Mutating a nanobody against a putative quinol monooxygenase

The target was a putative quinol monooxygenase from Thermodesulfobacteriota, or possibly one domain of it: MNNNLVFTVQFDIKPEYISIFEKSLLHILNNMSAEDTFVSCYLDKNLSNETRYILYEIWNEPSVEAFIENQGSKEYRTEFNENIDNWTSSEKKVTMLAPVQEWHK

The binder began as this nanobody, numbered sequentially rather than by an antibody scheme: EVQLVESGGGLVQAGGSLRLSCAASGFSVSDSIAYWYRQAPGKEREWVAAIYSDGELEYADSVKGRFTISRDNSKNTVYLQMNSLKPEDTAVYYCNVLVKASSGRLVGYWGQGTQVTVSS

Backbone model:
């Protein structure tokens, strides 16, 4: 628990780029789910604004710096990283979180 | 419970063909999104082909015209037909299938991989 990195990423996407954004993002998500340090990720859309996407990510990485070093330069992220600024209607928002508690049924 | 098992890999000479199978159990491949990926030694896993829920197909440029992805719902299996194989196609091939869960989300599953080796 103390070793997991937890964060959210919010994207606001221009309507004309939604299809290519989703395809490019799924490419990253599929690949990252095979990484040894990957724990979980939820991708959701805002119900009131379907151009707003939110990811909740959990990684077994000791820090943000370690995550960036280990994961940030992966080749499967390149297309997305090169294009995302063109697809977004506003700057992405990253929020770092500290885990507190979870329940599962 | 949910499993994907790849098979059909092996050693083949350049110019040859192989057909990979990805047999699913614990869910139906109907209406799924299925992918083939591959990973060569020392390289990152790379996308190869996709078959979408509506049947649309997509291929990486490096395999376009040589590889064909398909789905057989009656056998609950996804295939990758690989023709005109080249040494650079040597890799472990993985299937990845996204299935809609009761949560409403697509859940991704990976197989264990099957080795393809293309000799010159």

All structures and binding effects here were computed, and none was tested in an experiment.

The first variant carried R105->K in the binder's CDR3, where the arginine lay against target Y42 and formed a salt bridge with target D44. The mutation badly hurt predicted binding, so the starting design remained the parent, the best design so far and the base for the next variant. No reliable bound arrangement emerged. Lysine kept the positive charge, which suggested that arginine's reach or its flat guanidinium group also mattered.

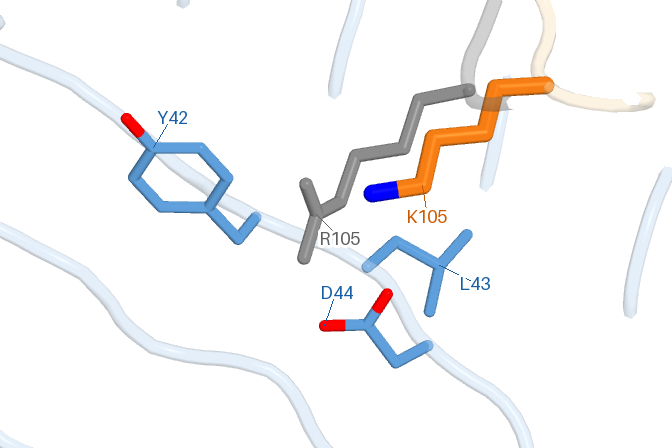
R105->K near target Y42, L43 and D44, with the old side chain in gray, the new one in orange and target residues in blue. The close-ups each come from a single predicted structure, whose polar contacts are dashed; the text follows the consensus of the predictions, so the two can differ.

The next variant combined A34->M and Y35->W in CDR1 with N96->L in CDR3. Binder A34 had no lasting contact, Y35 grazed target L26 and N30, and N96 hydrogen-bonded to target N30. Together the mutations were expected to improve binding greatly, and this variant became the parent. M34 still had no lasting contact, W35 grazed target N30, and L96 packed against that same asparagine. Elsewhere, binder E44 gained contact with target Y76, while binder Y37 lost its packing with target N31. Larger nonpolar side chains may have fitted the target helix better, but no single mutation could be credited.

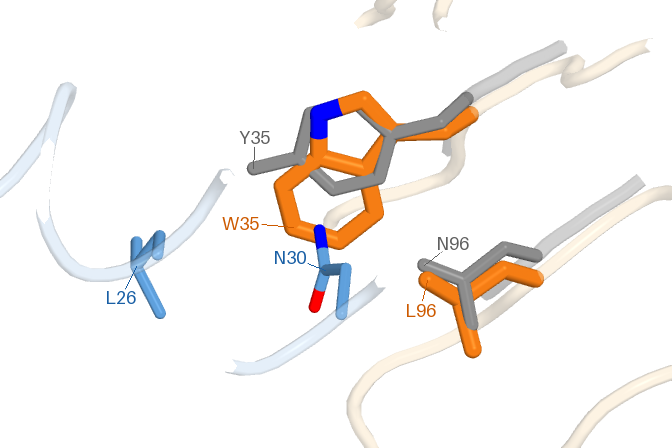
Y35->W and N96->L beside target L26 and N30.

R105->T put a short, branched side chain in place of the arginine that met target Y42 and D44. In the prediction, this binder fell far short of the parent and could not be placed on the target with confidence. Threonine probably lacked both the length to cover the tyrosine and the charge to pair with the aspartate.

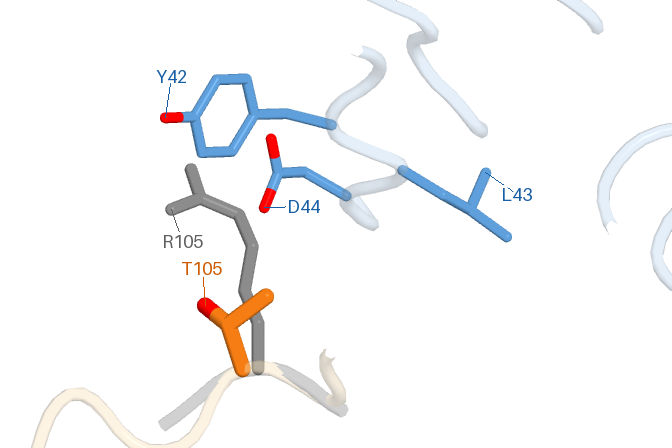
R105->T beside target Y42, L43 and D44.

R105->N offered the same target residues a neutral amide. In this binder, the mutation sharply reduced predicted binding, and the modeled complex was too uncertain to read. An ability to hydrogen-bond was apparently not enough here.

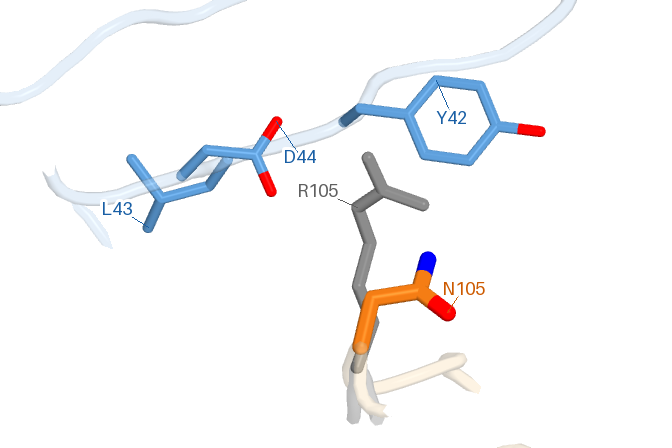
R105->N with target Y42, L43 and D44.

R105->G removed the side chain facing target Y42 and D44 altogether. Computed binding deteriorated severely, with no dependable placement of the binder. Glycine could supply neither the packing nor the salt bridge, and may also have loosened the loop.

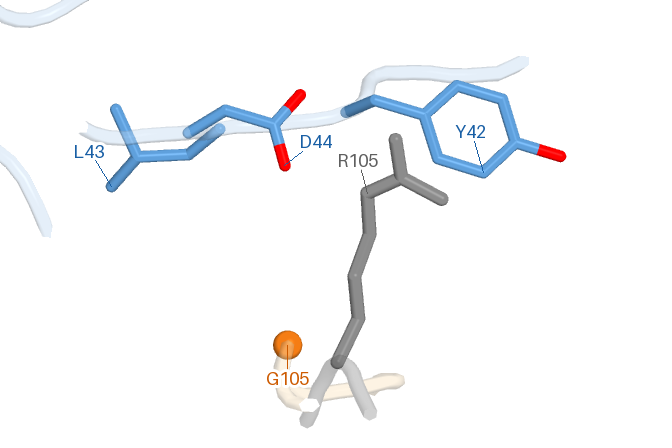
R105->G near target Y42, L43 and D44.

Another variant joined E56->K in CDR2 with L96->I and R105->K. E56 had no persistent contact, L96 rested on target N30, and R105 engaged target Y42 and D44. In this variant, the modeled interaction was much weakened, and no trustworthy contacts could be assigned. The lysine at 105 was a likely contributor given its earlier result, though the other mutations were not isolated.

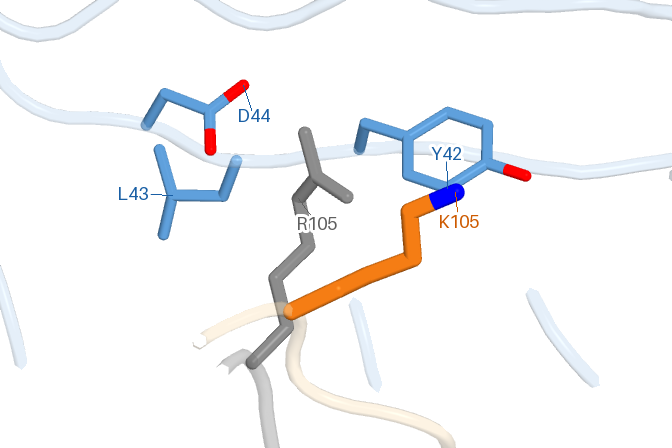
R105->K near target Y42, L43 and D44, with the variant overlaid on the parent's pose.

Next came W35->Y, which restored the original tyrosine where tryptophan brushed target N30. It made little difference to predicted binding, and the parent kept W35. The tyrosine lightly touched target L26 and N30, binder L98 gained packing with target L26, and binder Y37 lost packing with target N30. Either aromatic ring seemed adequate in this background, hinting that tryptophan was not essential to the earlier gain.

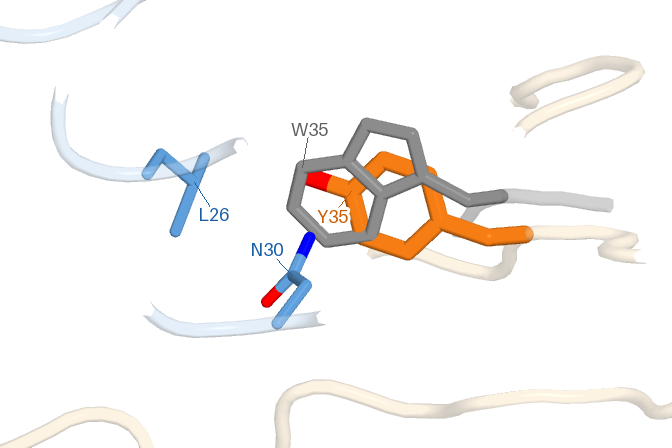
W35->Y beside target L26 and N30.

E58->H changed a CDR2 glutamate that formed a salt bridge with target K23. The mutation was expected to weaken binding greatly, and it left the binder's position uncertain. Histidine is mostly uncharged at neutral pH, so the likely cost was the loss of a negative partner for the lysine.

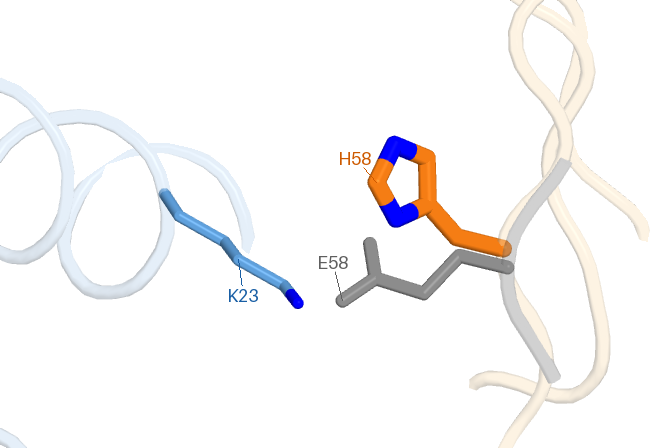
E58->H next to target K23.

A101->G trimmed a CDR3 residue with no lasting target contact. The resulting binder outperformed the parent in predicted binding and took its place. Glycine made no lasting contact either, so direct contacts did not explain the gain. Its backbone freedom may have let the loop settle more comfortably.

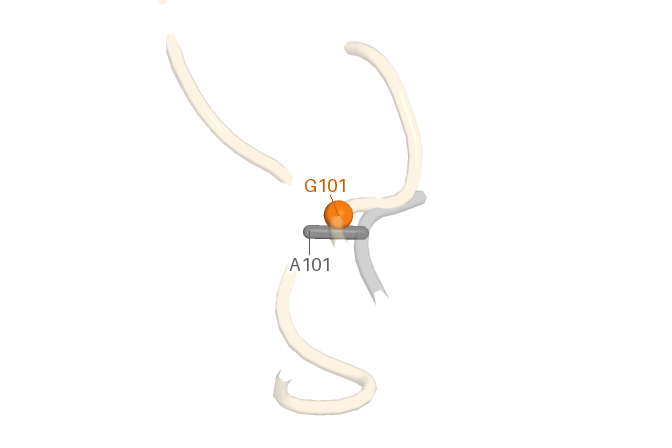
A101->G, with no target residue close enough to draw.

S28->T, W35->Y and L98->N were then tried together. In the current parent, S28 in CDR1 sat away from the target, W35 packed against target L26, and L98 in CDR3 skimmed target L26 and N30. The combination reduced predicted binding and was dropped. T28 stayed clear of the target, Y35 only grazed target L26 and N30, and N98 hydrogen-bonded to target N30, against which binder Y37 no longer packed. Looser aromatic packing may have outweighed the new bond, but this variant could not separate the effects.

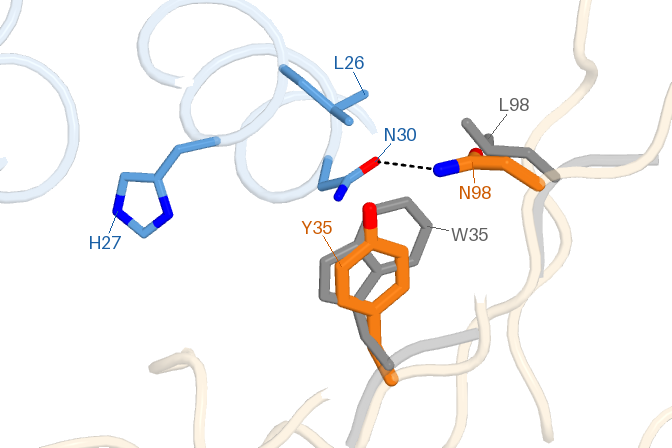
L98->N and W35->Y with target L26, H27 and N30.

S30->R placed a long, charged side chain at a binder CDR1 position that had no regular target contact. Modeled binding remained comparable, and the parent kept its serine. The arginine found no partner, presumably because it lay too far from the interface.

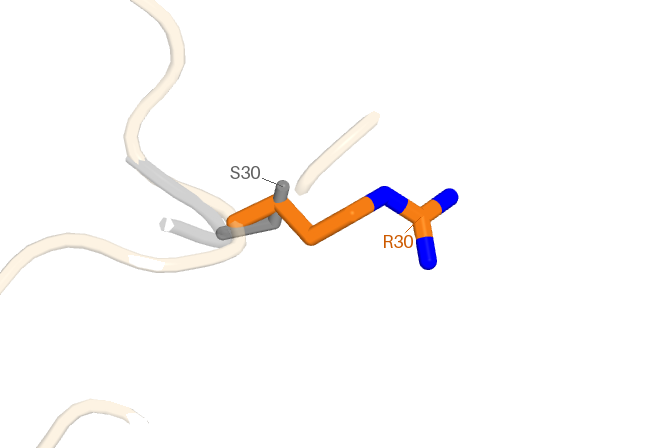
S30->R, with no target residue within drawing range.

S28->T was also tried alone, adding a methyl group to a serine that did not engage the target. The predicted interaction was preserved at about the same level, and the mutation was not carried forward. Threonine made no lasting contact. Binder Y37 again lost its packing with target N30, so that loss alone seemed unlikely to explain the triple variant's decline.

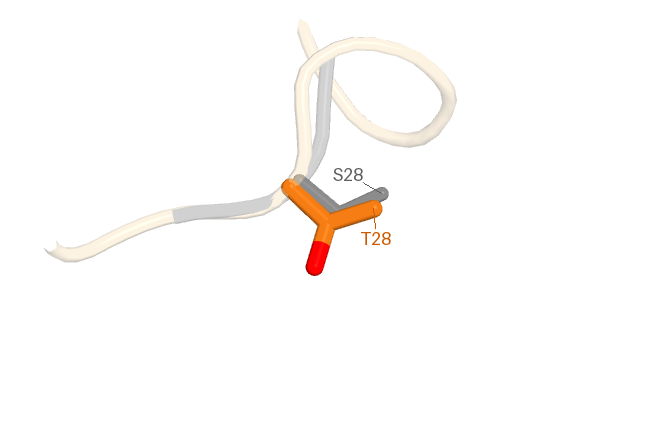
S28->T, with no target residue near enough to show.

Then came W35->L, which exchanged the ring resting on target L26 for a smaller, aliphatic side chain. It hurt predicted binding severely. Leucine only brushed target N30 and no longer packed against target L26. Since tyrosine had been tolerated in an earlier parent, the position appeared to need a broad aromatic ring more than hydrophobicity alone.

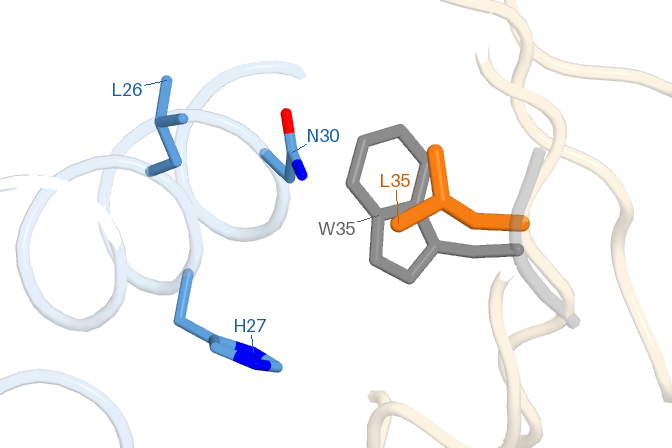
W35->L near target L26, H27 and N30.

L98->N, on its own this time, replaced the leucine that skimmed target L26 and N30. It was expected to improve binding, and the variant became the parent. N98 hydrogen-bonded to target N30, while binder W35 gained packing with target H27 and binder E58 with target K23. An amide probably suited the target asparagine better than a loosely fitting leucine did. In the earlier triple variant, the accompanying mutations had apparently masked this benefit.

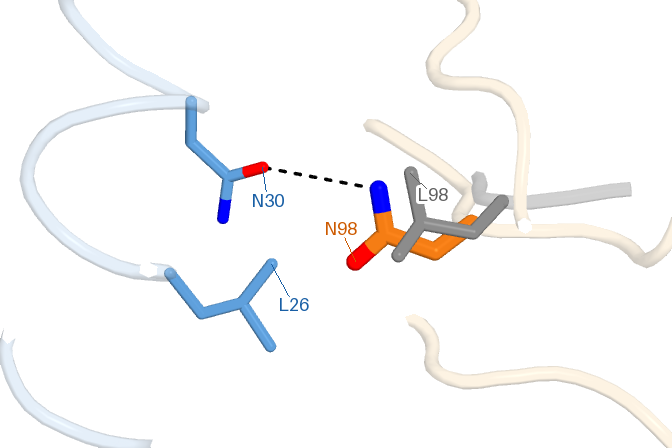
L98->N beside target L26 and N30.

R105->S substituted a small hydroxyl side chain for the arginine that reached target Y42 and D44. This binder was computed to underperform the parent by a wide margin. Serine kept no stable contact with the target, probably being too short to reach either residue.

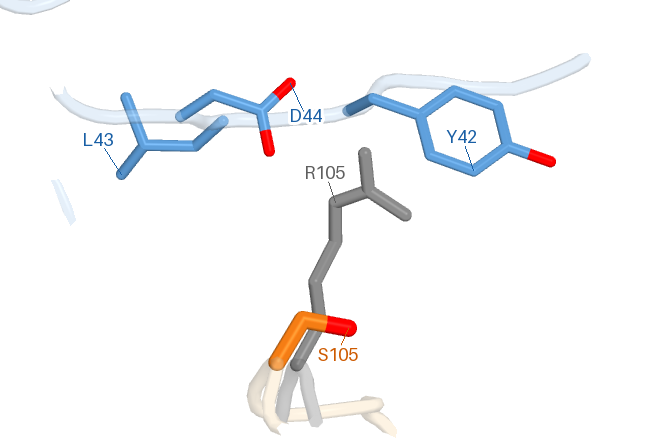
R105->S with target Y42, L43 and D44.

Y52->R, L96->F and R105->Y arrived in one variant. Y52 in CDR2 lightly touched target K23 and H27, L96 lay against target N30, and R105 held target Y42 and D44. These mutations greatly reduced predicted binding. R52 had no lasting contact and F96 still packed against target N30. Y105 lay against target Y42 and D44, with a hydrogen bond to the aspartate replacing the salt bridge. Packing of binder W35 with target H27 and binder Y37 with target N30 disappeared, as did a backbone hydrogen bond between binder R45 and target N31. The lost charge pair, extra bulk at 96 and a positive charge near target K23 were all plausible causes.

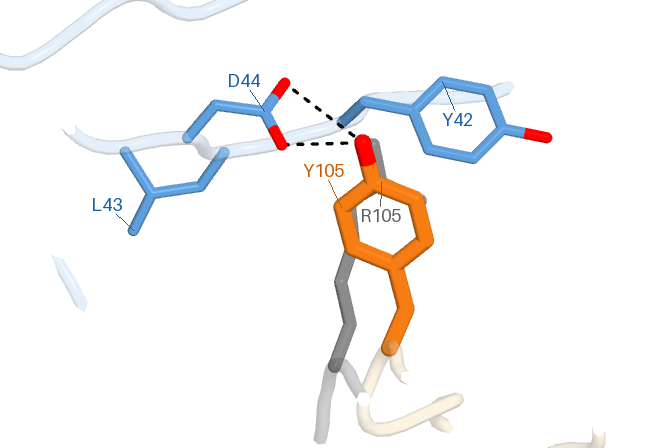
R105->Y beside target Y42, L43 and D44.

N98->S shortened the side chain that hydrogen-bonded to target N30. Predicted binding deteriorated, and the parent kept N98. Serine made no persistent contact. Binder Y37 gained a hydrogen bond to target H27, but binder W35 lost its packing there, binder E58 lost its packing with target K23, and binder R45 lost its backbone bond to target N31. Polarity alone seemed insufficient without asparagine's reach.

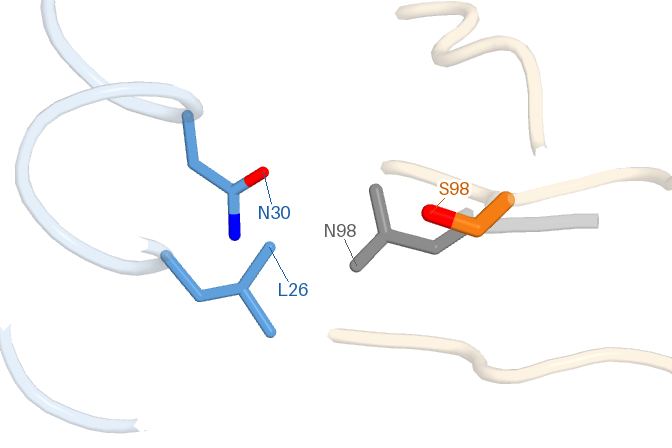
N98->S near target L26 and N30.

The best design overall carried A34->M, Y35->W, N96->L, L98->N and A101->G. Its interface was modeled with confidence, and it was predicted to bind far better than the starting nanobody.

Its sequence was: EVQLVESGGGLVQAGGSLRLSCAASGFSVSDSIMWWYRQAPGKEREWVAAIYSDGELEYADSVKGRFTISRDNSKNTVYLQMNSLKPEDTAVYYCLVNVKGSSGRLVGYWGQGTQVTVSS

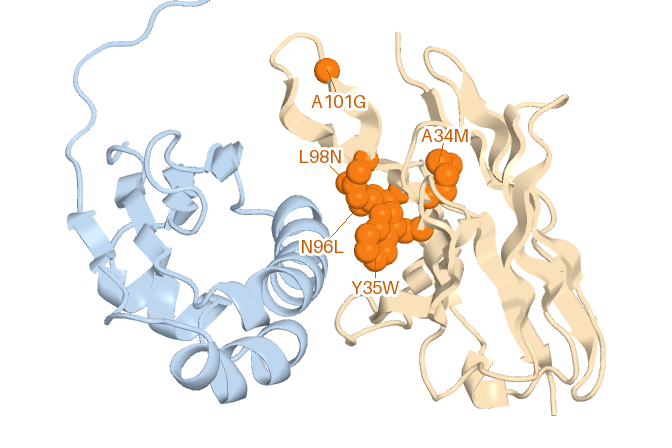
The whole final complex, with the target in pale blue, the binder in pale orange and side chains that differ from the start as orange spheres.

Against this target, the predictions most consistently favored arginine at binder position 105, lying on target Y42 and pairing with target D44. Every variant that replaced it fared far worse, even with lysine. They also favored glutamate over histidine at 58, opposite target K23. Along the target helix bearing L26, H27 and N30, the preferred binder residues were an aromatic at 35, tryptophan in the best design, and a hydrogen-bonding asparagine at 98. Leucine at 96 packed there too, though its contribution was never isolated, and glycine at 101 helped without direct contact.

The binder's framework supplied the rest of the modeled interface and was never varied: Y37 met target N30, E44 met target K74 through Y76, R45 met target N31 and A34, W47 met target H27, and W110 met target S33 and A34. The predictions offered little reason to change binder positions 28 or 30, and argued against replacing R105, neutralizing E58, removing the ring at 35 or shortening N98.